Client: This site mixes oily side chains with charged groups and exposed backbone, so a binder has to cover the first without stranding the polar atoms around them. The target is the transcriptional coactivator p15 (PC4) C-terminal domain-containing protein from Volvox reticuliferus, and the binder is a nanobody.

Target sequence: MLPGKKGIALSPADWATLSSHLADVDAALKRRDMGFCLQLSGMRRVSLSEFKGVTYVGVREYYDKGSGELVPGQKGLNMNPAQWGACVAGAPAITAALQQAQAGR

Starting nanobody: QVQLQESGGGLVQAGGSLRLSCAASGTSIRYEVMGWYRQAPGKQREWVAGIASNGNTNYADFVKGRFTISRDNAKNTVFLQMNSLKPEDTAVYYCNRKKIVGNSRESPWGKGTQVTVSS

Consultant: Every structure and every verdict on binding here is a prediction from a modelled interface, not a measurement. Numbering runs sequentially along each chain, with no antibody scheme.

At the start, the binder's CDR3 loop lies along target L70: K99 and V101 hydrogen-bond to it backbone to backbone, and I100 rests on it and on target Y62. Binder K98 forms a salt bridge with target D64, while Y31 and E32 in CDR1 reach target Q39. Each variant is made from the best design so far, the incumbent, and compared with it.

Client: Is K98L with S104G a downgrade from the incumbent?

Consultant: Yes, a predicted downgrade, with no reliable pose. Both changes lie in CDR3. Leucine cannot keep K98's salt bridge to target D64, whereas S104 only grazes target M34 and G35. The lost charge is the likelier cause, but it is not isolated.

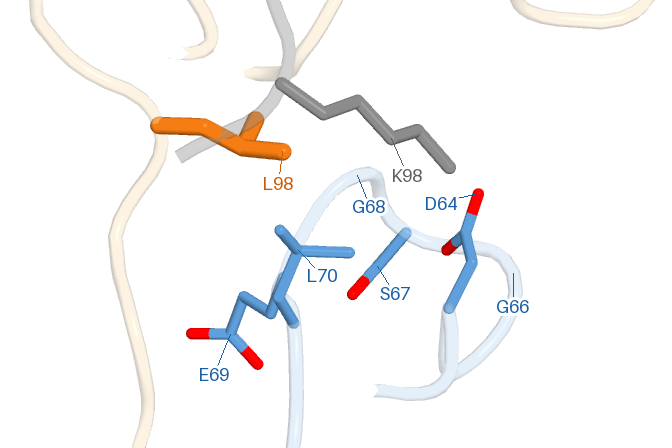
K98L near target D64, G68 and L70, with the old side chain gray, the new one orange and target residues blue. Here and below, any dashes link polar atoms that lie close in one sampled model; the text follows the consensus of the predictions, so the two can differ.

Client: Do Y31L, V101W and R105N together weaken or strengthen the grip?

Consultant: They are predicted to weaken it. The incumbent has Y31 against target Q39, R105 against target G35 and V101 across target E69 to P72. Tryptophan may be too bulky for that last spot, but the variant's placement is uncertain and any of the three could be responsible.

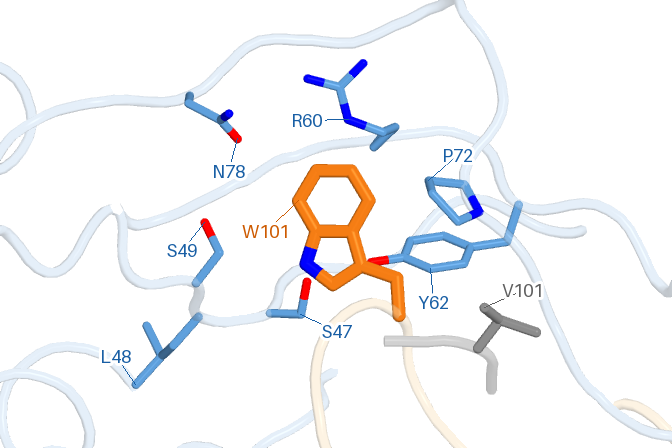
V101W with target R60, Y62 and P72.

Client: Do S53G, K98R and I100F tend to improve or spoil binding?

Consultant: Neither, by prediction, though the pose is doubtful. S53 in CDR2 has little contact to lose, arginine keeps the positive charge that faces target D64, and phenylalanine keeps position 100 hydrophobic. That conserved chemistry may explain the tie. The incumbent stays.

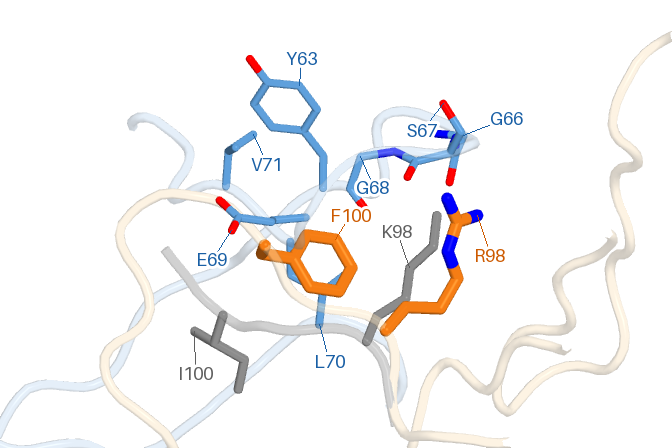
K98R and I100F laid onto the earlier design's pose, near target Y63 and G66 to V71.

Client: Is the variant with V33A, K98G and V101P the better binder?

Consultant: No, it is predicted worse and has no convincing pose. Alanine shortens a CDR1 side chain that touches target M43 and L70. Glycine removes the salt bridge, and proline lacks the backbone NH that position 101 could donate to target L70. Their effects cannot be separated.

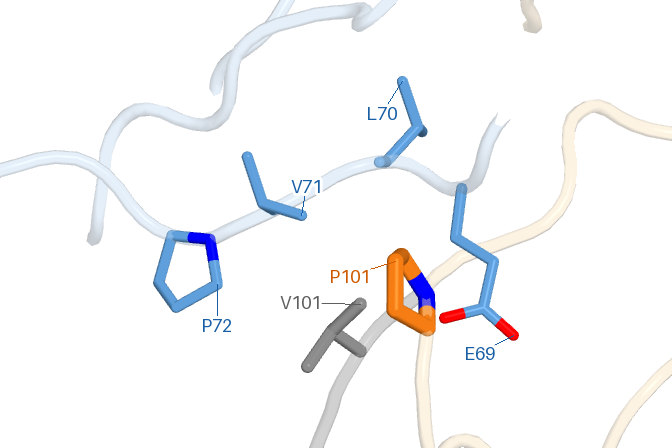
V101P laid onto the earlier design's pose, beside target E69 to P72.

Client: What does V101R do to affinity?

Consultant: It leaves predicted affinity about the same. Arginine keeps the backbone bond to target L70 and gains a salt bridge with target E69, which binder K98 now touches too. It gives up valine's packing on target L70 and P72. Gain and loss seem to cancel, so valine stays.

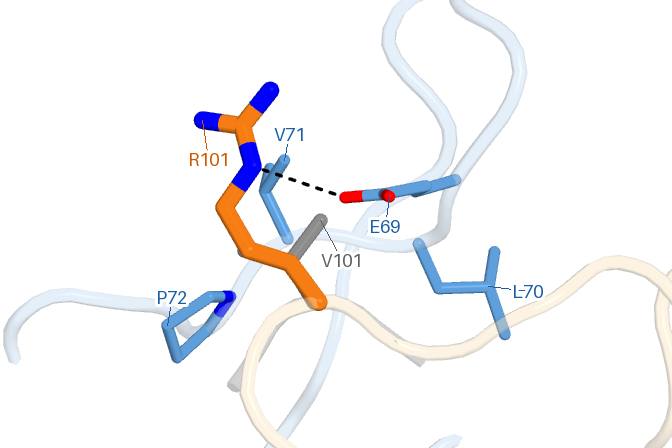
V101R beside target E69, L70, V71 and P72.

Client: Imagine a version that differs only by V33I and V101F. How does it compare?

Consultant: Its expected affinity is lower. Both changes enlarge valines that rest on target L70, and no dependable pose emerges. Position 101 tolerates a long, flexible arginine, so a rigid ring may be the difficulty, although V33I could also contribute.

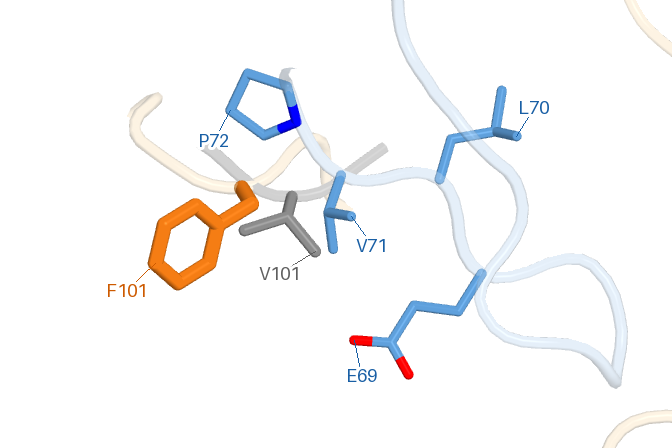
V101F beside target E69 to P72.

Client: Should V33M, S53V and I100F together count as a downgrade?

Consultant: Yes, a predicted downgrade, without a trustworthy pose. All three add hydrophobic bulk: at 33 near target M43 and L70, at 53 near target Q39 and G42, and at 100 against target Y62. I100F also appears in an earlier tie, which loosely points to the other two.

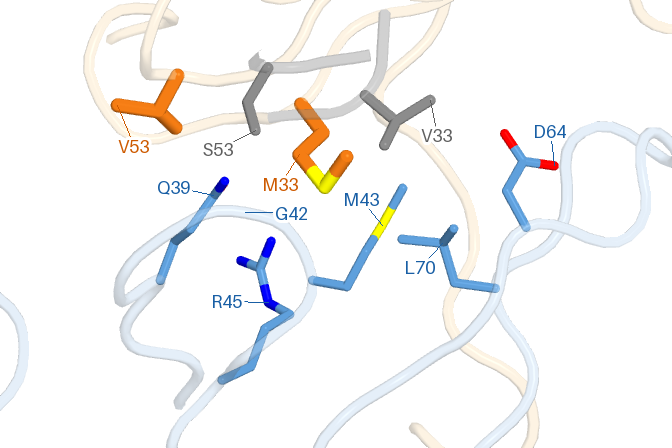
V33M and S53V near target Q39, G42, M43 and L70.

Client: Does E32I weaken or strengthen the grip?

Consultant: It strengthens the predicted grip greatly, and this variant becomes the incumbent. Isoleucine itself only brushes target G35. The backbone bond from position 32 to target Q39 disappears, as does binder R105's contact with target G35.

The gain appears next door. Binder Y31 now lies against target H21, D24, F36 and L38, hydrogen-bonds to the first two, and pairs its backbone with target C37. I infer that removing the glutamate lets CDR1 settle near the acidic target D33.

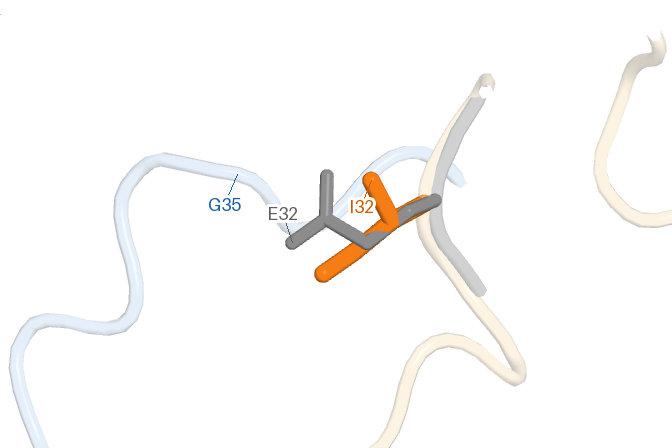
E32I near target G35, with the old binder laid onto the new pose.

Client: Do Y31T and S53A improve or spoil binding?

Consultant: They spoil predicted binding badly, leaving no reliable pose. Threonine is too short to reproduce the tyrosine ring's contacts. Alanine lacks the hydroxyl of S53, which in this incumbent hydrogen-bonds to the backbone of target C37 and Q39. Either loss could matter.

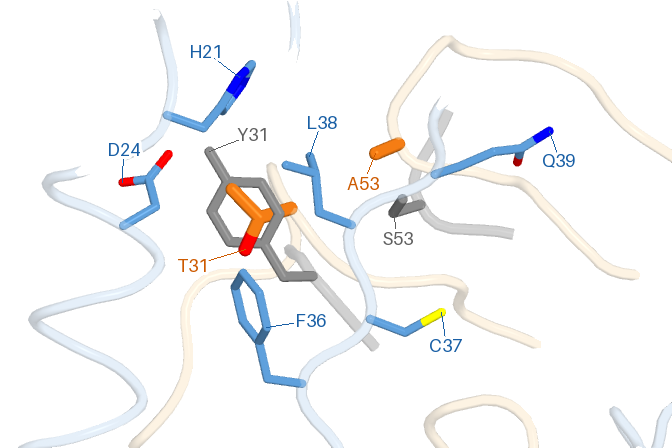
Y31T and S53A with target H21, D24 and F36 to Q39.

Client: Is S53N with V101G the better binder?

Consultant: No, it is predicted far worse. Asparagine loses serine's hydrogen bonds and hardly reaches target C37 to Q39. Glycine keeps the backbone bond to target L70 but loses the packing on target E69 to V71. Binder K98 and K99 pick up contacts with target E69 and G68 respectively, apparently too little to compensate.

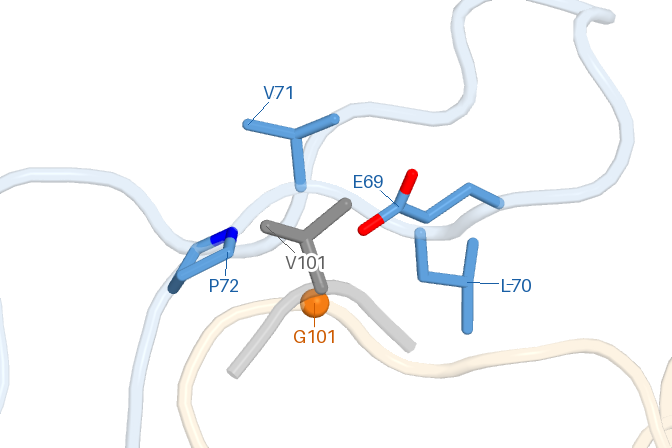
V101G beside target E69 to P72.

Client: What does N54R do to affinity?

Consultant: It sharply reduces predicted affinity. This CDR2 position touches target Q39 either way, but neighbouring S53 loses its bond to that residue's backbone. Binder T27 gains a hydrogen bond to target D33, and I32 sits closer to target G35. Arginine may unsettle CDR2, though these contacts explain so large a drop only partly.

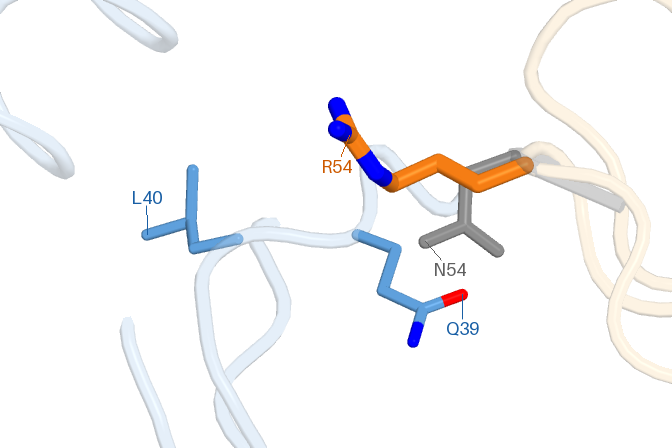
N54R beside target Q39 and L40.

Client: How does a version differing only by K99L compare?

Consultant: Its expected affinity is much lower, and its pose is uncertain. K99 lies against target E69 while its backbone pairs with target L70. Leucine could in principle keep that pairing, so the loss probably concerns the side chain: a long, positive lysine suits a neighbouring glutamate better.

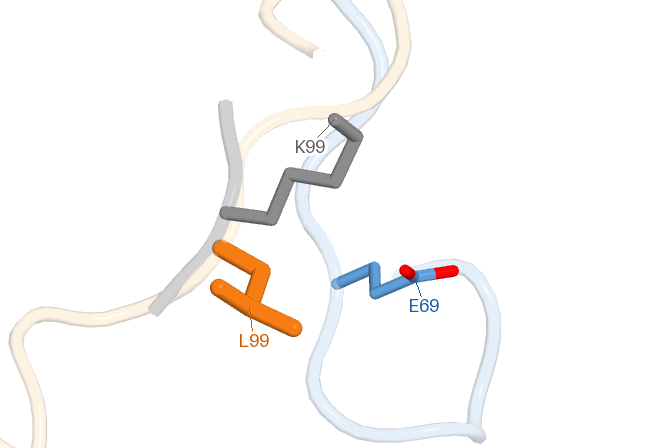
K99L beside target E69.

Client: Is K98N a downgrade?

Consultant: Yes, a large predicted downgrade, with no settled pose. Lysine runs past target G68 and L70 to pair with target D64. Asparagine is polar but short and neutral. Since this change stands alone, it suggests that the position needs reach, charge or both.

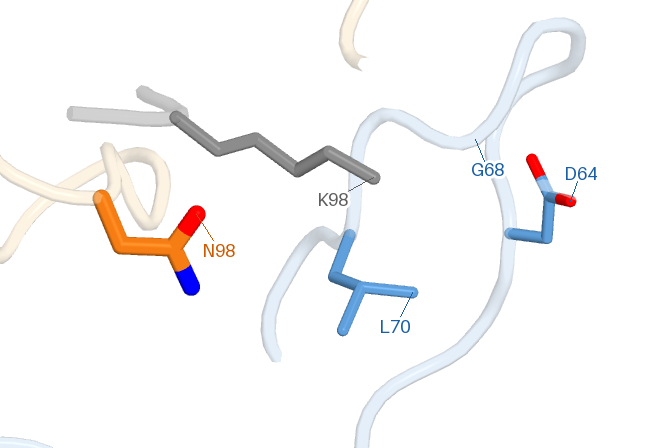
K98N with target D64, G68 and L70.

Client: Do Y31F and I32H weaken or strengthen the grip?

Consultant: They strengthen it in the prediction, and both carry forward. Phenylalanine loses tyrosine's hydrogen bonds to target H21 and D24 but keeps the ring packing and the backbone pairing with target C37, so the hydroxyl looks dispensable. Histidine rests on target D33 and G35 and hydrogen-bonds to D33, which isoleucine cannot do. Binder K98 also gains contact with target E69. The new hydrogen bond is a plausible source of the gain, but neither change is tested alone.

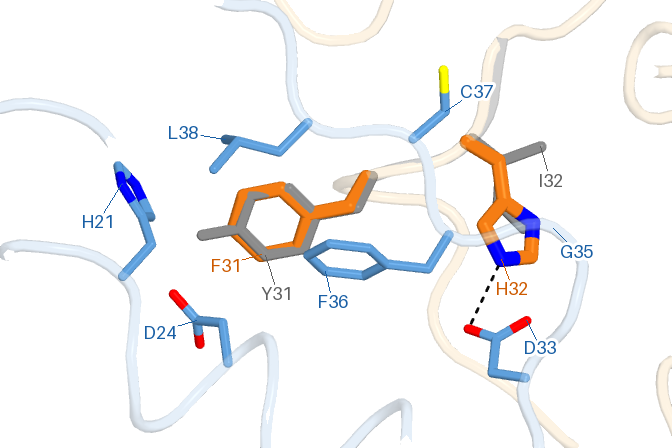
Y31F and I32H with target H21, D24, D33 and G35 to L38.

Client: Does I100R tend to improve or spoil binding?

Consultant: It spoils predicted binding severely. Arginine still touches target Y62 and L70 and adds hydrogen bonds to the backbone of target M34 and L48. Binder R97 trades its contact with target G35 for a salt bridge to target D33, while binder H32 loses its packing on D33. Burying a charge in a hydrophobic spot probably costs more than the new bonds repay.

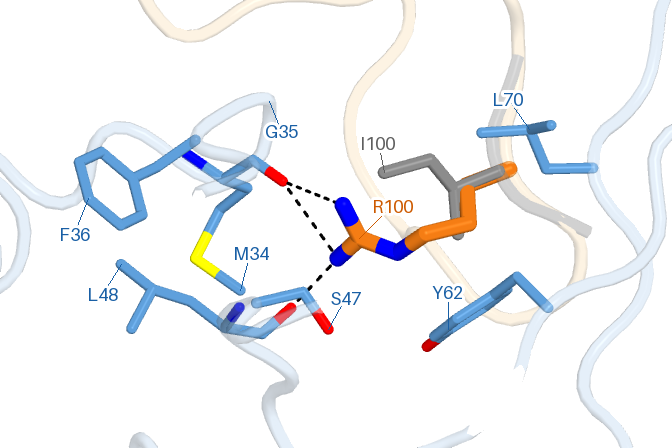
I100R with target M34, L48, Y62 and L70.

Client: Is the variant with H32K, V33A and R105E the better binder?

Consultant: Yes, predicted better, and it becomes the incumbent with all three changes. Lysine turns the hydrogen bond with target D33 into a salt bridge. Alanine pulls back from target C37, and binder A52 gains contact with target Q39.

Glutamate at 105 gives up arginine's salt bridge with target E50 and sits near the like charge of target D33, but it keeps touching target M34 and hydrogen-bonds to its backbone. The K32 salt bridge is an attractive explanation, yet no single change can take the credit.

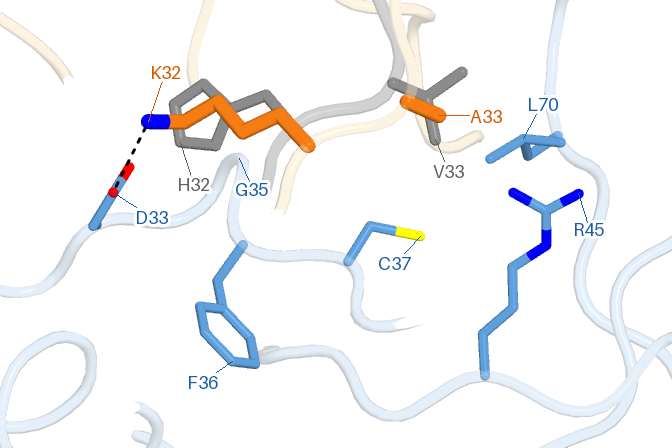
H32K and V33A near target D33, G35, C37, R45 and L70.

Client: What does E105D do to affinity?

Consultant: Predicted affinity barely moves. The shorter aspartate still touches target M34, losing both the hydrogen bond to its backbone and the close approach to target D33. A favorable and an unfavorable contact may be disappearing together. Glutamate stays.

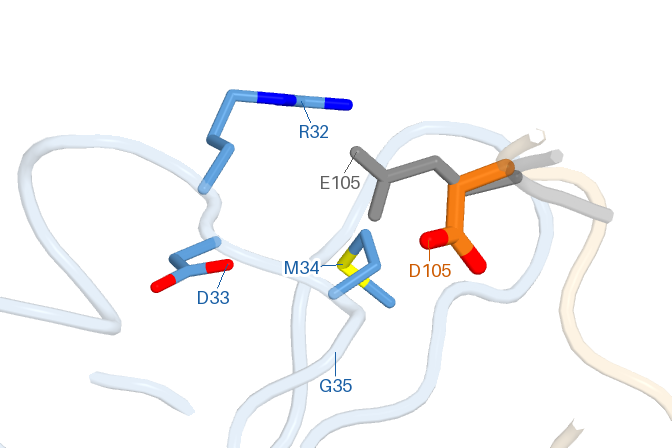
E105D beside target R32 to G35.

Client: Imagine a version with S53F, N58R and R97K. How does it compare?

Consultant: Its expected affinity is far lower, with no credible pose. Phenylalanine replaces a small serine bonded to the backbone of target Q39. Arginine replaces N58, a CDR2 residue hydrogen-bonded to target D64, and lysine alters the CDR3 side chain resting on target G35. Crowding at 53 is plausible but not isolated.

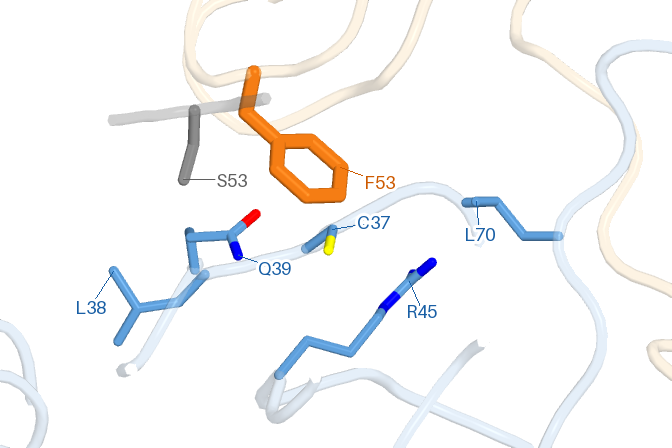
S53F near target C37, L38, Q39 and R45.

Client: Is K98W a downgrade?

Consultant: Yes, a large one by prediction. Tryptophan touches target L70 and hydrogen-bonds to the backbone of target G68, but the salt bridge with target D64 is gone. Binder W47, V101 and E105 also lose contacts with target G66, L70 and M34 respectively. The ring seems to disturb the wider fit as well as removing the charge.

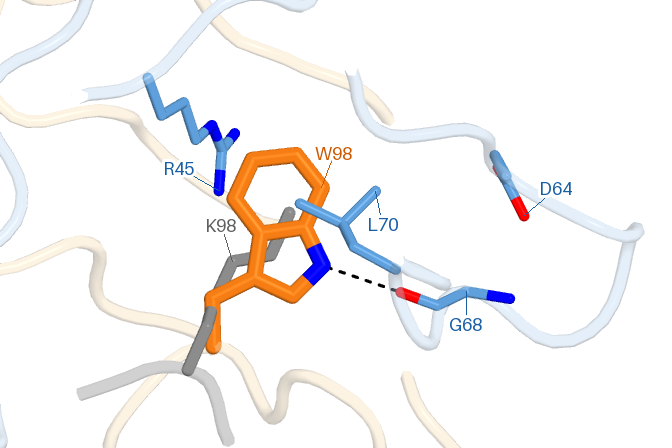
K98W with target R45, D64, G68 and L70.

Client: Which design is best overall?

Consultant: The one carrying Y31F, E32K, V33A and R105E. It is predicted to bind far better than the start, and its modelled interface is confident.

Final nanobody: QVQLQESGGGLVQAGGSLRLSCAASGTSIRFKAMGWYRQAPGKQREWVAGIASNGNTNYADFVKGRFTISRDNAKNTVFLQMNSLKPEDTAVYYCNRKKIVGNSEESPWGKGTQVTVSS

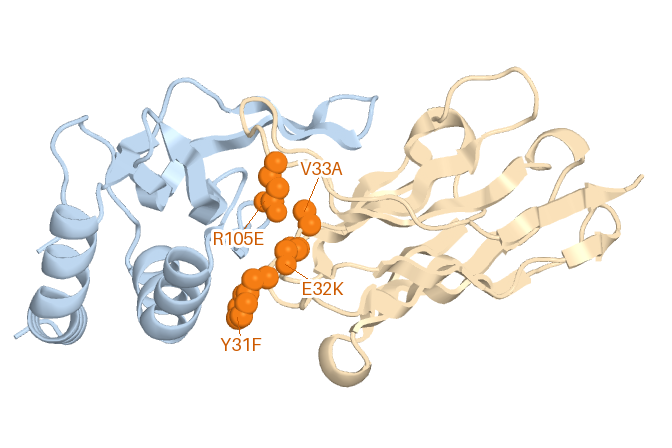
The whole final complex, with the target pale blue, the binder pale orange and the side chains that differ from the start as orange spheres.

Client: What does this target want from a binder?

Consultant: The predictions favor two stretches of backbone pairing, each supported by suitable side chains. In CDR1, binder 31 pairs with target C37 and lays an aromatic ring against target H21, D24, F36 and L38. Position 32 does best in designs offering a hydrogen bond or positive charge to target D33, and replacing its glutamate gives the one large gain traceable to a single change.

In CDR3, binder 99 and 101 pair with target L70. The predictions favor lysine at 98 for target D64, lysine at 99 beside target E69, a hydrophobic residue at 100 against target Y62 and L70, and valine or arginine at 101. In CDR2, they favor keeping S53 and N54 at target Q39. Position 105 accepts either acidic residue.

They argue against an acid at 32, uncharged replacements at 98 or 99, and arginine at 54 or 100. Bulk at 53 and rings or glycine at 101 also look unfavorable, though that evidence comes only from combined changes. An added hydrogen bond or salt bridge is no guarantee of a predicted gain when it displaces contacts already in place.